# Shaping a helical minibinder against HisH

HisH is the glutaminase subunit of bacterial imidazole glycerol phosphate synthase, an enzyme of histidine biosynthesis. The site considered here is made largely of loops and strands, where nonpolar side chains lie among charged ones.

Target sequence: MILVIDYGVGNVGSIRKMLLKGGIEDVLISGSQEDLERAEKLVLPGVGSFDDAMSRLRASGLVPALERRVLEDGVPVLGICLGMHMLGRSSEEGVLPGLGWIDAETVRLEAPEGFRVPHIGWNAVSASNGSPLFAEITPEDRFYFLHSYEIRCDDSAEVSAESEYGRRFTCAVRRGNLHGVQFHPEKSHGAGRRLLSSFARET

Starting binder, 83 residues: QPPPSSSSEDAKERLKEKLVEYVYSLYDGAVRRNRRRFRRRRRRRGASREDRREAKRRRILLDQLLRRAAYAIWELLDDDDDD

Modelled complex:
């Protein structure tokens, strides 16, 4: 069973629908500790404000169980967009600490003249060798981006994909069972479907 | 550009692009107004630490509002019934 964590933030319905389209049927949307304890894989969604999302996740009471499942039990987790930023230490968008599971911080997206922030629209990704998320992804695939901030990893080995928007920036991260993507696979049609199916099947 | 599957989906993608561009233009105007407000305060009494913090907070809020609007456009126009 894959759990899409419902802590009051993110488009949980669209994520579940895209998993179903990829043939992954055992998908639950829930904010209960009971479901978290039995999940085989986790999706941490997120849109909007970093501080609002972190505040809601901590107020849910789920963080101790999440830490046990992810850090001790090794359950795979995929953070999507703001959910990826929450895996790190901090964000310039807010003042609250992140989960701190990946040695990274989130900063405002640097874009040269002629490139508007936020980055909104379709863009390609260049995957690093070895991430299972990109096993079915080609250079012709496009993902939907919608962000004003970018993650910066202390260790470049944890960068699993980059994209280009006037300059290269990190669009996916991996540390063991921890995965994150900057783009929205639930909005990315076939490429998003294949990426989510790869998470479900290959991690 | 998104992978179109029909002319109806092409029209939806063009509409999404137009709506996002419109919202972006409102955002640009609001950012310029925020800068002018800060500059007027600086000229009248000098810039304080609080003035700089307020301008930053307003810019962050404007970024969040633009992203929410763009996401809502996607949600409204990206109907799954066609799949």
């Amino acid at each position: 069973m894959i759990l899409v964590i419902d802590y009051g933030v993110g488009n949980v319905g669209s994520i579940r629908k895209m998993l179903l389209k990829g043939g992954i049927e055992d998908v639950l949307i829930s904010g209960s500790q009971e479901d978290l304890e039995r999940a085989e894989k986790l999706v941490l969604p997120g849109v909007g404000s970093f501080d609002d999302a972190m505040s809601r996740l901590r107020a849910s009471g789920l963080v101790p169980a999440l830490e046990r499942r992810v850090l001790e039990d090794g359950v795979p987790v995929l953070g999507i967009c703001l959910g990826m930023h929450m895996l790190g230490r901090s964000s310039e968008e807010g003042v609250l600490p992140g989960l701190g599971w990946i040695d990274a911080e989130t900063v405002r997206l640097e874009a040269p003249e002629g490139f508007r922030v936020p980055h909104i629209g379709w863009n390609a990704v260049s995957a690093s060798n070895g991430s299972p998320l990109f096993a079915e992804i080609t250079p012709e695939d496009r993902f939907y981006f919608l962000h004003s901030y970018e993650i910066r990893c202390d260790d470049s080995a944890e960068v699993s994909a980059e994209s280009e928007y006037g300059r290269r920036f990190t669009c996916a991260v991996r540390r063991g069972n921890l995965h994150g993507v900057q783009f929205h696979p639930e909005k990315s049609h076939g490429a998003g479907r294949r990426l989510l199916s790869s998470f479900a099947r290959e991690t | 550009q998104p992978p179109p599957s029909s002319s109806s989906e092409d029209a939806k993608e063009r509409l999404k692009e137009k709506l996002v561009e419109y919202v972006y233009s409102l955002y640009d105007g609001a950012v310029r107004r925020n800068r002018r407000r800060f500059r007027r305060r600086r000229r009248r009494r000098g810039a304080s630490r609080e003035d700089r913090r307020e301008a930053k907070r307003r810019r962050i809020l404007l970024d969040q509002l633009l992203r929410r609007a763009a996401y809502a456009i996607w949600e409204l126009l990206d109907d799954d019934d066609d799949d």

On the target, P118, I120 and L146 offered a nonpolar surface, with E93, R108, R116 and K187 around it and W122 and H189 farther along. The binder faced this site with two helices and an N-terminal loop. All structures and outcomes here were computed, and none was measured by experiment.

Each round added mutations to the reference, meaning the best binder up to that point. Mutations are always in the binder, and target residues are marked as such.

## The two helices

Round 1 made E21D + Y24E + D28Q in helix 1. E21 had formed a salt bridge with target R116, which D28 only grazed. Y24 had lain against target R116, P118 and I120 and hydrogen-bonded to the backbone of V117 and P118.

Predicted affinity was lower, and the starting design remained the reference. Q28 leaned on target R116, but D21 lost the salt bridge and E24 hardly reached the tyrosine's partners. Aspartate may have been too short, and glutamate is a poor cover for nonpolar surface.

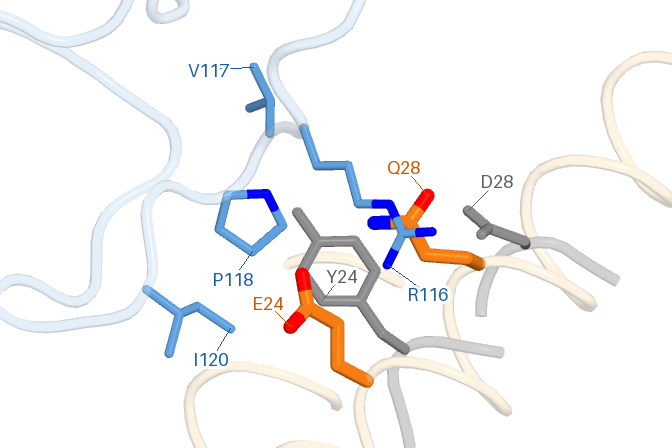
Y24E and D28Q near target R116, V117, P118 and I120, with old side chains gray, new ones orange and target residues blue. Here and below, any dashes link polar atoms that lie close in one sampled model; a bond that most other predictions lack is treated as absent in the text.

In round 2 the mutations were E13D + D63E + Y71F. E13 had brushed target W122 and H189, and D63 had paired with target R108. Y71 had hydrogen-bonded to target N11 and E186 while also touching V47, L146, H184 and K187.

Computed binding went up, and this became the reference. D13 hydrogen-bonded to target H189, E63 kept its salt bridge, and F71 stayed against target N11, V47, L146 and K187. The tyrosine's hydrogen bonds thus seemed dispensable, though no single mutation could claim the gain.

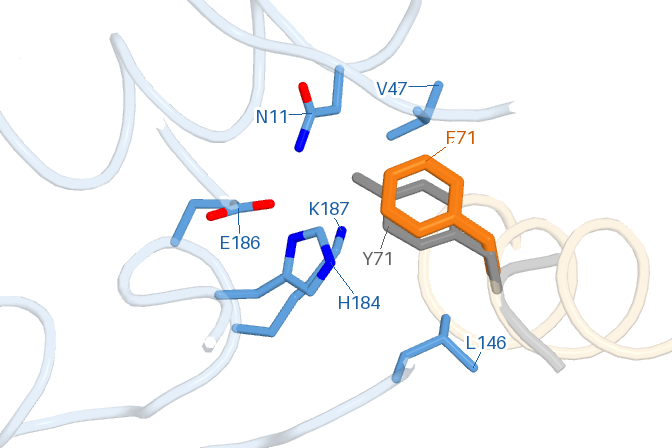
Y71F among target N11, V47, L146, H184, E186 and K187.

Round 3 tried Q1L + V20N + E63Q. Q1 had only skimmed target W122 and R142, V20 had rested on target I120, and E63 had held the salt bridge to target R108.

By the model, the variant was far less likely to bind, and it could not be placed reliably on the target. Putting a polar amide against isoleucine and removing the charge opposite an arginine were both plausible causes.

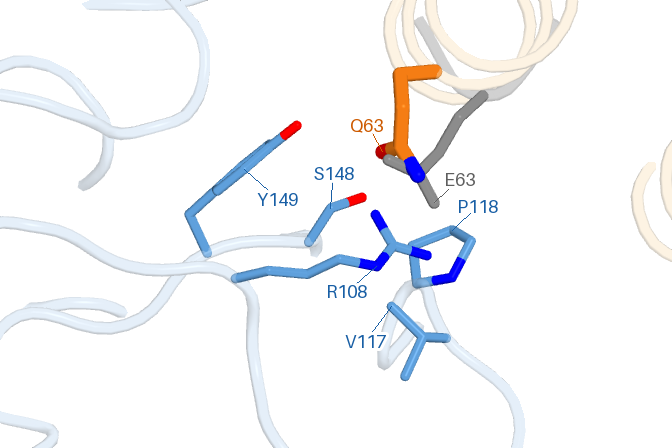
E63Q laid onto the reference pose, near target R108, P118 and S148.

Round 4 combined L66V + D78Y + D79R. L66 had spanned target P118 and I120. In the binder's tail, D78 had formed a salt bridge with target K187, and D79 had grazed target K17.

Predicted binding was sharply reduced. V66 reached target P118 but not I120, Y78 lay against target H189, and R79 stayed peripheral. Binder D13, E17 and Y24 each lost a hydrogen bond as well. Shortening the leucine and giving up the tail's salt bridge may both have loosened the fit.

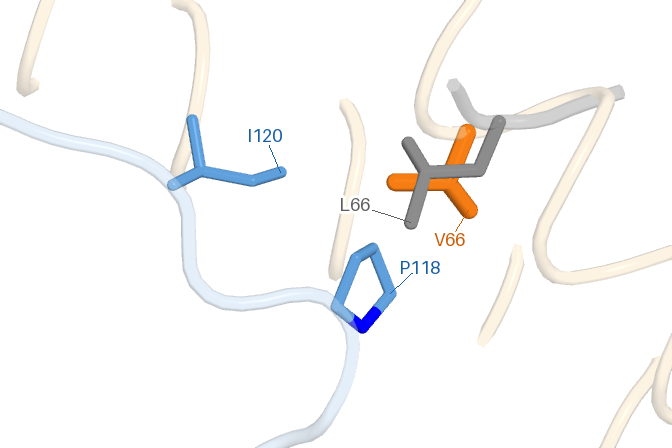
L66V beside target P118 and I120.

## The rim and the N-terminal loop

Round 5 introduced P4D + K16E + I60K, at positions that had made no lasting contact with the target.

The set was predicted to be advantageous and became the new reference. D4 formed a salt bridge with target R194 and touched G190, although it also came near the like-charged D141. E16 paired with target K187, and K60 hydrogen-bonded to the backbone of target E93. Matching the charges around the rim probably helped, but the individual contributions were not separated.

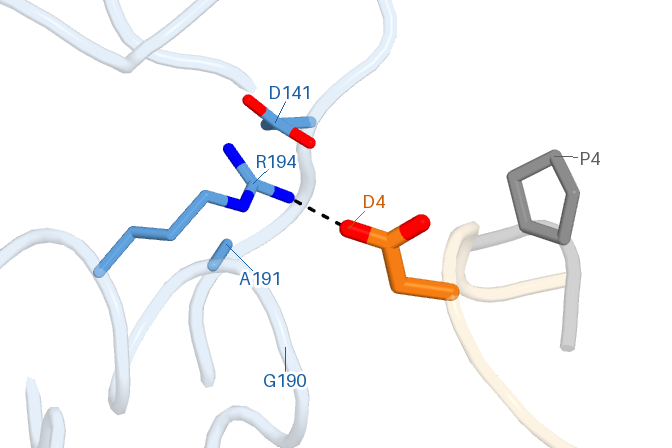
P4D near target D141, G190, A191 and R194, with the old binder laid onto the new pose.

Round 6 tested E63Q + L66E + E75D in helix 2. E63 had paired with target R108, hydrogen-bonded to S148 and touched P118. L66 had covered target P118 and I120, while E75 had only brushed target N11.

Computed binding fell steeply, and the model found no convincing arrangement of the complex. A carboxylate is costly to bury against proline and isoleucine. E63Q had now appeared in both variants that lost their pose, though never alone.

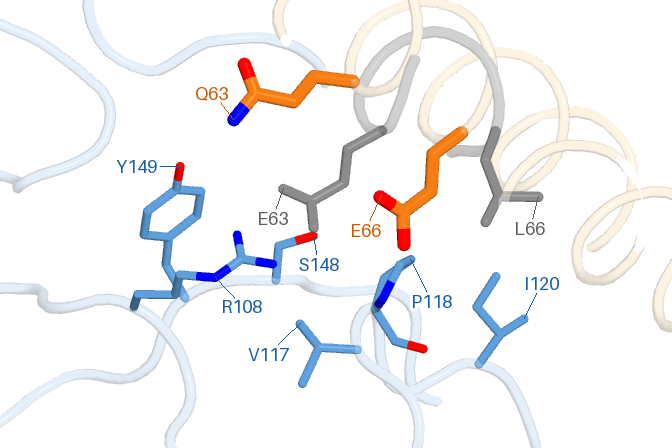
E63Q and L66E laid onto the reference pose, near target R108, P118, I120 and S148.

Round 7 brought P3S + Y24F + K60R. P3 had rested against target E140, D141 and R142. Y24 had made its hydrogen bonds to the backbone of target V117 and P118, and K60 had bonded to that of target E93.

Predicted affinity dropped. S3 lost the proline's contacts, and R60 moved beside target R108, bringing like charges together. F24 still touched target R116 and I120, but without a hydroxyl it could not make the backbone bonds. Any of these could have contributed.

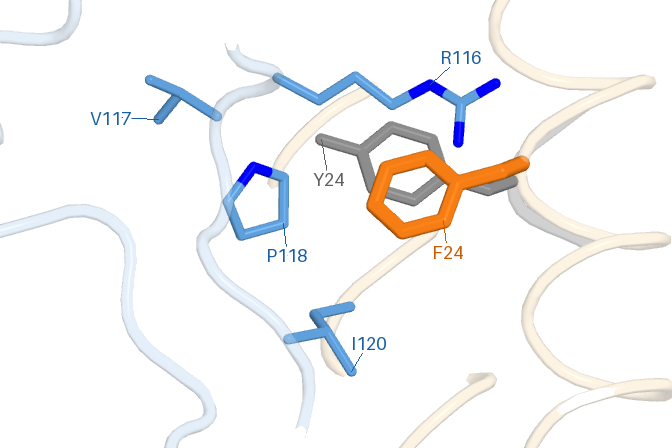
Y24F beside target R116, V117, P118 and I120.

For round 8 the mutations were D4R + E9Y + K60Y. D4 had paired with target R194, E9 had lain against target H189, and K60 had engaged target E93.

Predicted binding was essentially unchanged, so the reference was kept. R4 made no lasting contact, Y9 skimmed target W122 and H189, and Y60 both touched and hydrogen-bonded to target E93. Apparently neither the salt bridge at position 4 nor the positive charge at position 60 was essential.

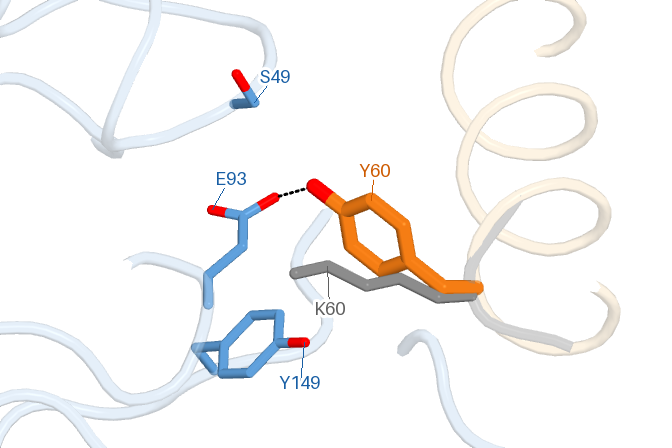
K60Y near target S49, E93 and Y149.

## Helix 1 and the target loop around P118

Round 9 made E9D + E17Q + E21R. E9 had touched target H189, E17 had grazed target W122, and E21 had formed the salt bridge with target R116.

The model rated this variant less likely to bind. D9 kept its contact, while Q17 and R21 had no stable partner. The simplest reading was that reversing the charge at position 21 exchanged attraction to target R116 for repulsion.

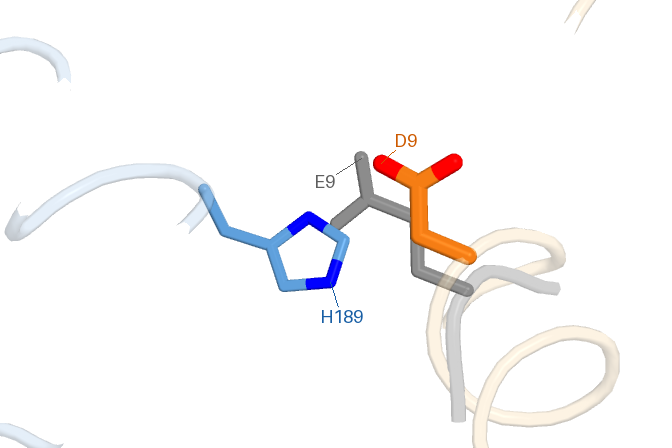
E9D beside target H189.

Round 10 combined Y24V + L66M + D80L. Both Y24 and L66 had covered target P118 and I120, with Y24 also bonding to the loop's backbone. D80 had been at the edge of contact with target K17.

These mutations were predicted to be very damaging. V24 touched target R116 and I120 but lost P118 and the hydrogen bonds, and neither M66 nor L80 settled against the target. Since valine and methionine are both nonpolar, the result suggested that this patch needed the right shape as well as hydrophobicity.

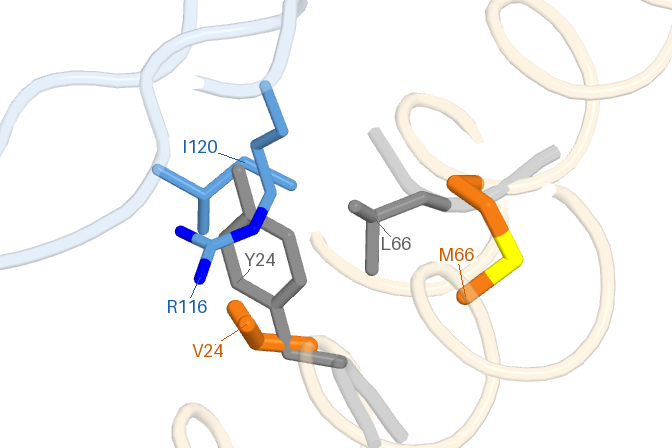
Y24V and L66M near target R116 and I120, with the old binder laid onto the new pose.

In round 11 came E9K + Y27R + Q64D. E9 had rested on target H189, while Y27 and Q64 had made only glancing contact with target V117 and E93, respectively.

Predicted affinity was much lower. K9 hardly met target H189, and D64 had no partner. R27 hydrogen-bonded to the backbone of target V117, while binder Y24 lost its own bond there, left target P118 and bonded to the backbone of I120. Binder K60 also lost its bond to target E93. The arginine may have displaced the tyrosine, and D64 may have been repelled by target E93.

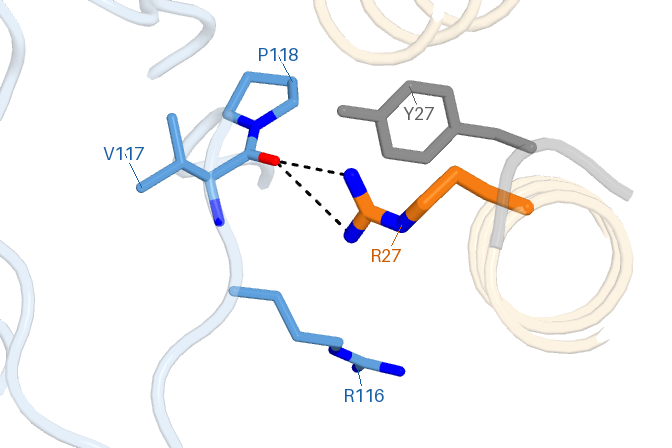
Y27R beside target R116, V117 and P118.

Round 12 tried P2H + E17A + E21M. P2 had lain against target W122, which E17 had brushed, and E21 had paired with target R116.

Computed binding went down markedly. H2 and A17 made no lasting contact, M21 only grazed target R116, and binder Y24 lost its bond to the backbone of target V117. Methionine has the length of glutamate but not its charge, so the missing salt bridge was a likely cost, as was the lost proline–tryptophan contact.

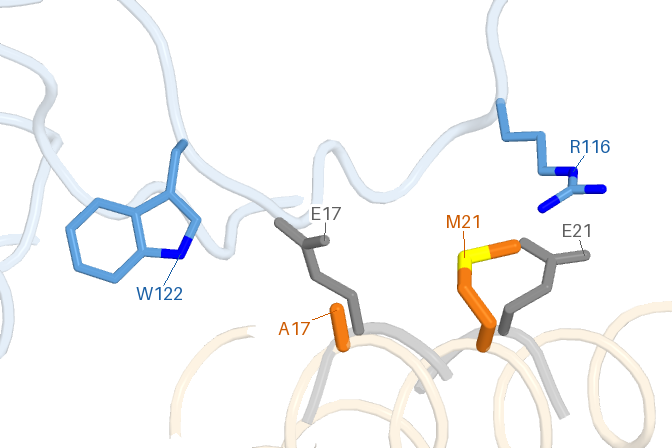
E21M and E17A with target R116 and W122.

Round 13 applied E9S + E21Y + Y24I. E9 had touched target H189, and E21 and Y24 had together held the target stretch from R116 to I120.

Binding became far less likely by the model, which gave no dependable pose. Tyrosine at 21 could not supply a salt bridge, and isoleucine at 24 had no side-chain group for hydrogen bonding, so helix 1 probably lost much of its hold.

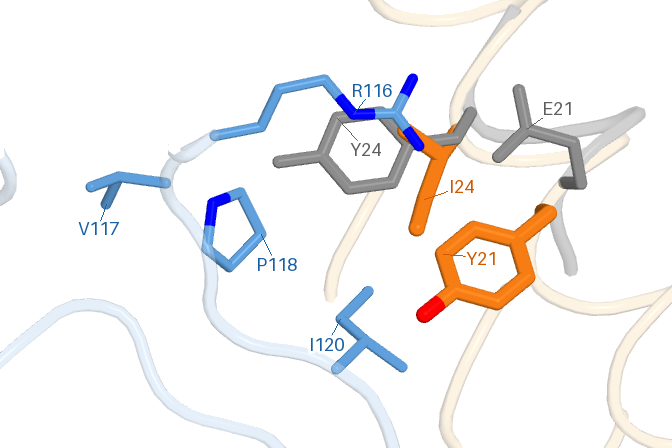
Y24I and E21Y laid onto the reference pose, near target R116, V117, P118 and I120.

Round 14 made D4M + E16L + Y24F. D4 and E16 had formed salt bridges with target R194 and K187, respectively, and Y24 had both covered and hydrogen-bonded to the target loop around P118.

Predicted binding was greatly reduced. M4 had no stable contact, and L16 lay against target Y144. F24 retained the ring's contacts with target R116, P118 and I120, but not the hydrogen bonds. Because D4 had been replaceable in round 8, the missing hydroxyl and the lost E16 salt bridge were the stronger suspects.

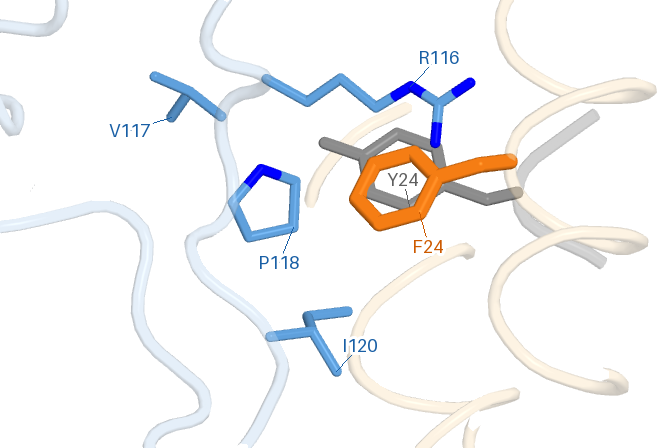
Y24F with target R116, V117, P118 and I120.

## Helix 2 and its neighbors across the site

Round 15 introduced E17D + R67V + A70V. E17 had skimmed target W122, and A70 had touched target I120 and L146. R67 had paired with target E93, hydrogen-bonded to S148 and lain against P118, L146 and H147.

The combination was predicted to be tolerated, with no clear gain, and the reference stayed. D17 still skimmed target W122, while V67 and V70 each touched only target L146. Binder F71 gained contact with target L146 and H184, and binder W74 with target Y144. This nonpolar packing may have offset the arginine's lost bonds, though the contacts did not fully explain the result.

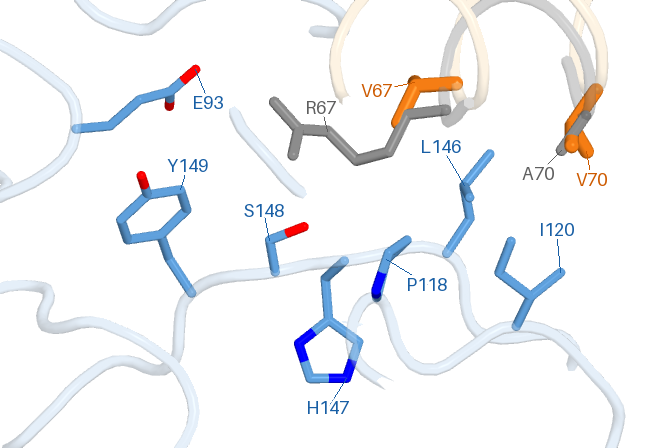
R67V and A70V near target E93, P118, I120, L146, H147 and S148.

Round 16 tested E21A + Y24N + D28E. In the reference, both E21 and D28 had formed salt bridges with target R116, and Y24 had lain along the same target loop.

Predicted affinity was far lower, and the binder's position became uncertain. E28 kept its charge, but alanine could not pair with an arginine, and asparagine, although able to hydrogen-bond, probably lacked the tyrosine's reach and broad face.

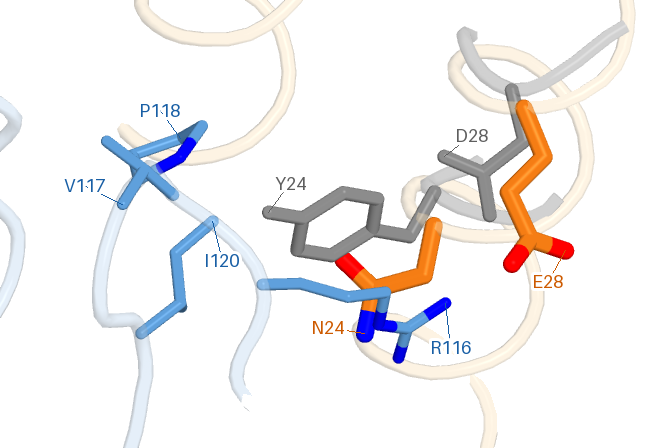
Y24N and D28E laid onto the reference pose, near target R116, V117, P118 and I120.

Round 17 combined D4Y + D13W + L66W. D4 had paired with target R194, D13 had touched target W122 and hydrogen-bonded to H189, and L66 had fitted against target P118 and I120.

The model predicted severe damage and produced no trustworthy complex. The tryptophans may have been too bulky for the spaces that aspartate and leucine had filled.

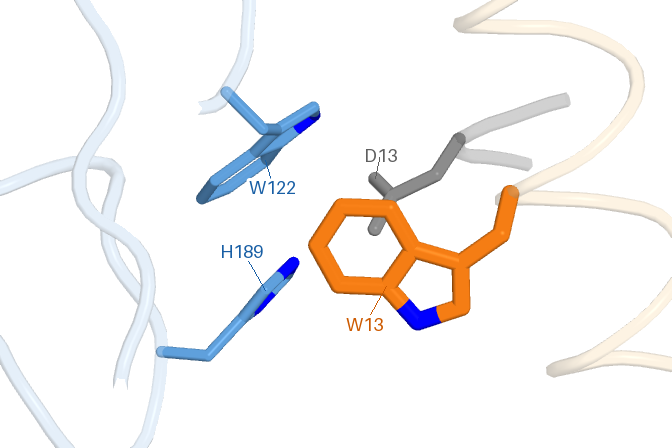
D13W laid onto the reference pose, near target W122 and H189.

## What HisH wants from a binder

The best design overall was the reference from round 5, which carried P4D + D13 in place of E13 + K16E + I60K + D63E + Y71F. Its predicted binding was improved over the start, and its interface was modelled with confidence.

Final sequence: QPPDSSSSEDAKDRLEEKLVEYVYSLYDGAVRRNRRRFRRRRRRRGASREDRREAKRRRKLLEQLLRRAAFAIWELLDDDDDD

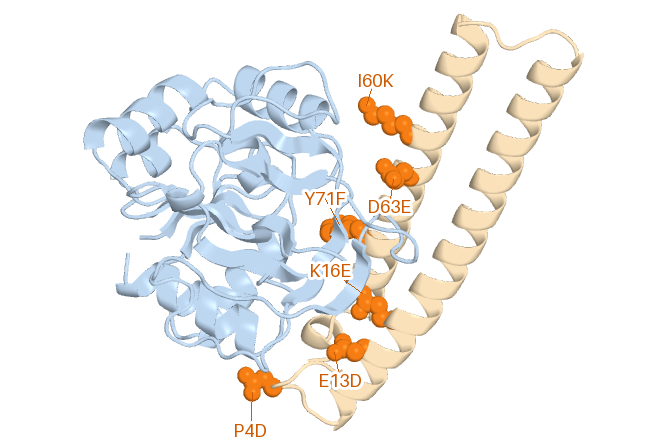
The final complex, with the target pale blue, the binder pale orange and side chains that differ from the start as orange spheres.

Mutations always came in groups, so the lessons for single positions are inferences. The predictions favored a closely fitted nonpolar center, with binder V20, Y24, L66 and A70 over target P118, I120 and L146. Position 24 appeared to need tyrosine, whose ring covered the patch while its hydroxyl reached the target backbone. Position 66 appeared to need leucine. Every variant that replaced either had lower predicted affinity.

Around that center, the predictions favored acids facing the target's basic residues: binder E21 and D28 at R116, E63 at R108 and E16 at K187. The evidence was strongest for E21, where shorter, neutral and positive replacements all accompanied reduced computed binding. Binder D13 at target H189 and the aromatic F71 and W74 extended the interface. There was more latitude at binder positions 4 and 60, and at 67 and 70 when both became valine.

The predictions argued against putting polar or charged groups on the nonpolar patch, shrinking or enlarging L66, removing the hydroxyl of Y24, and giving up the acids opposite target R116 and R108.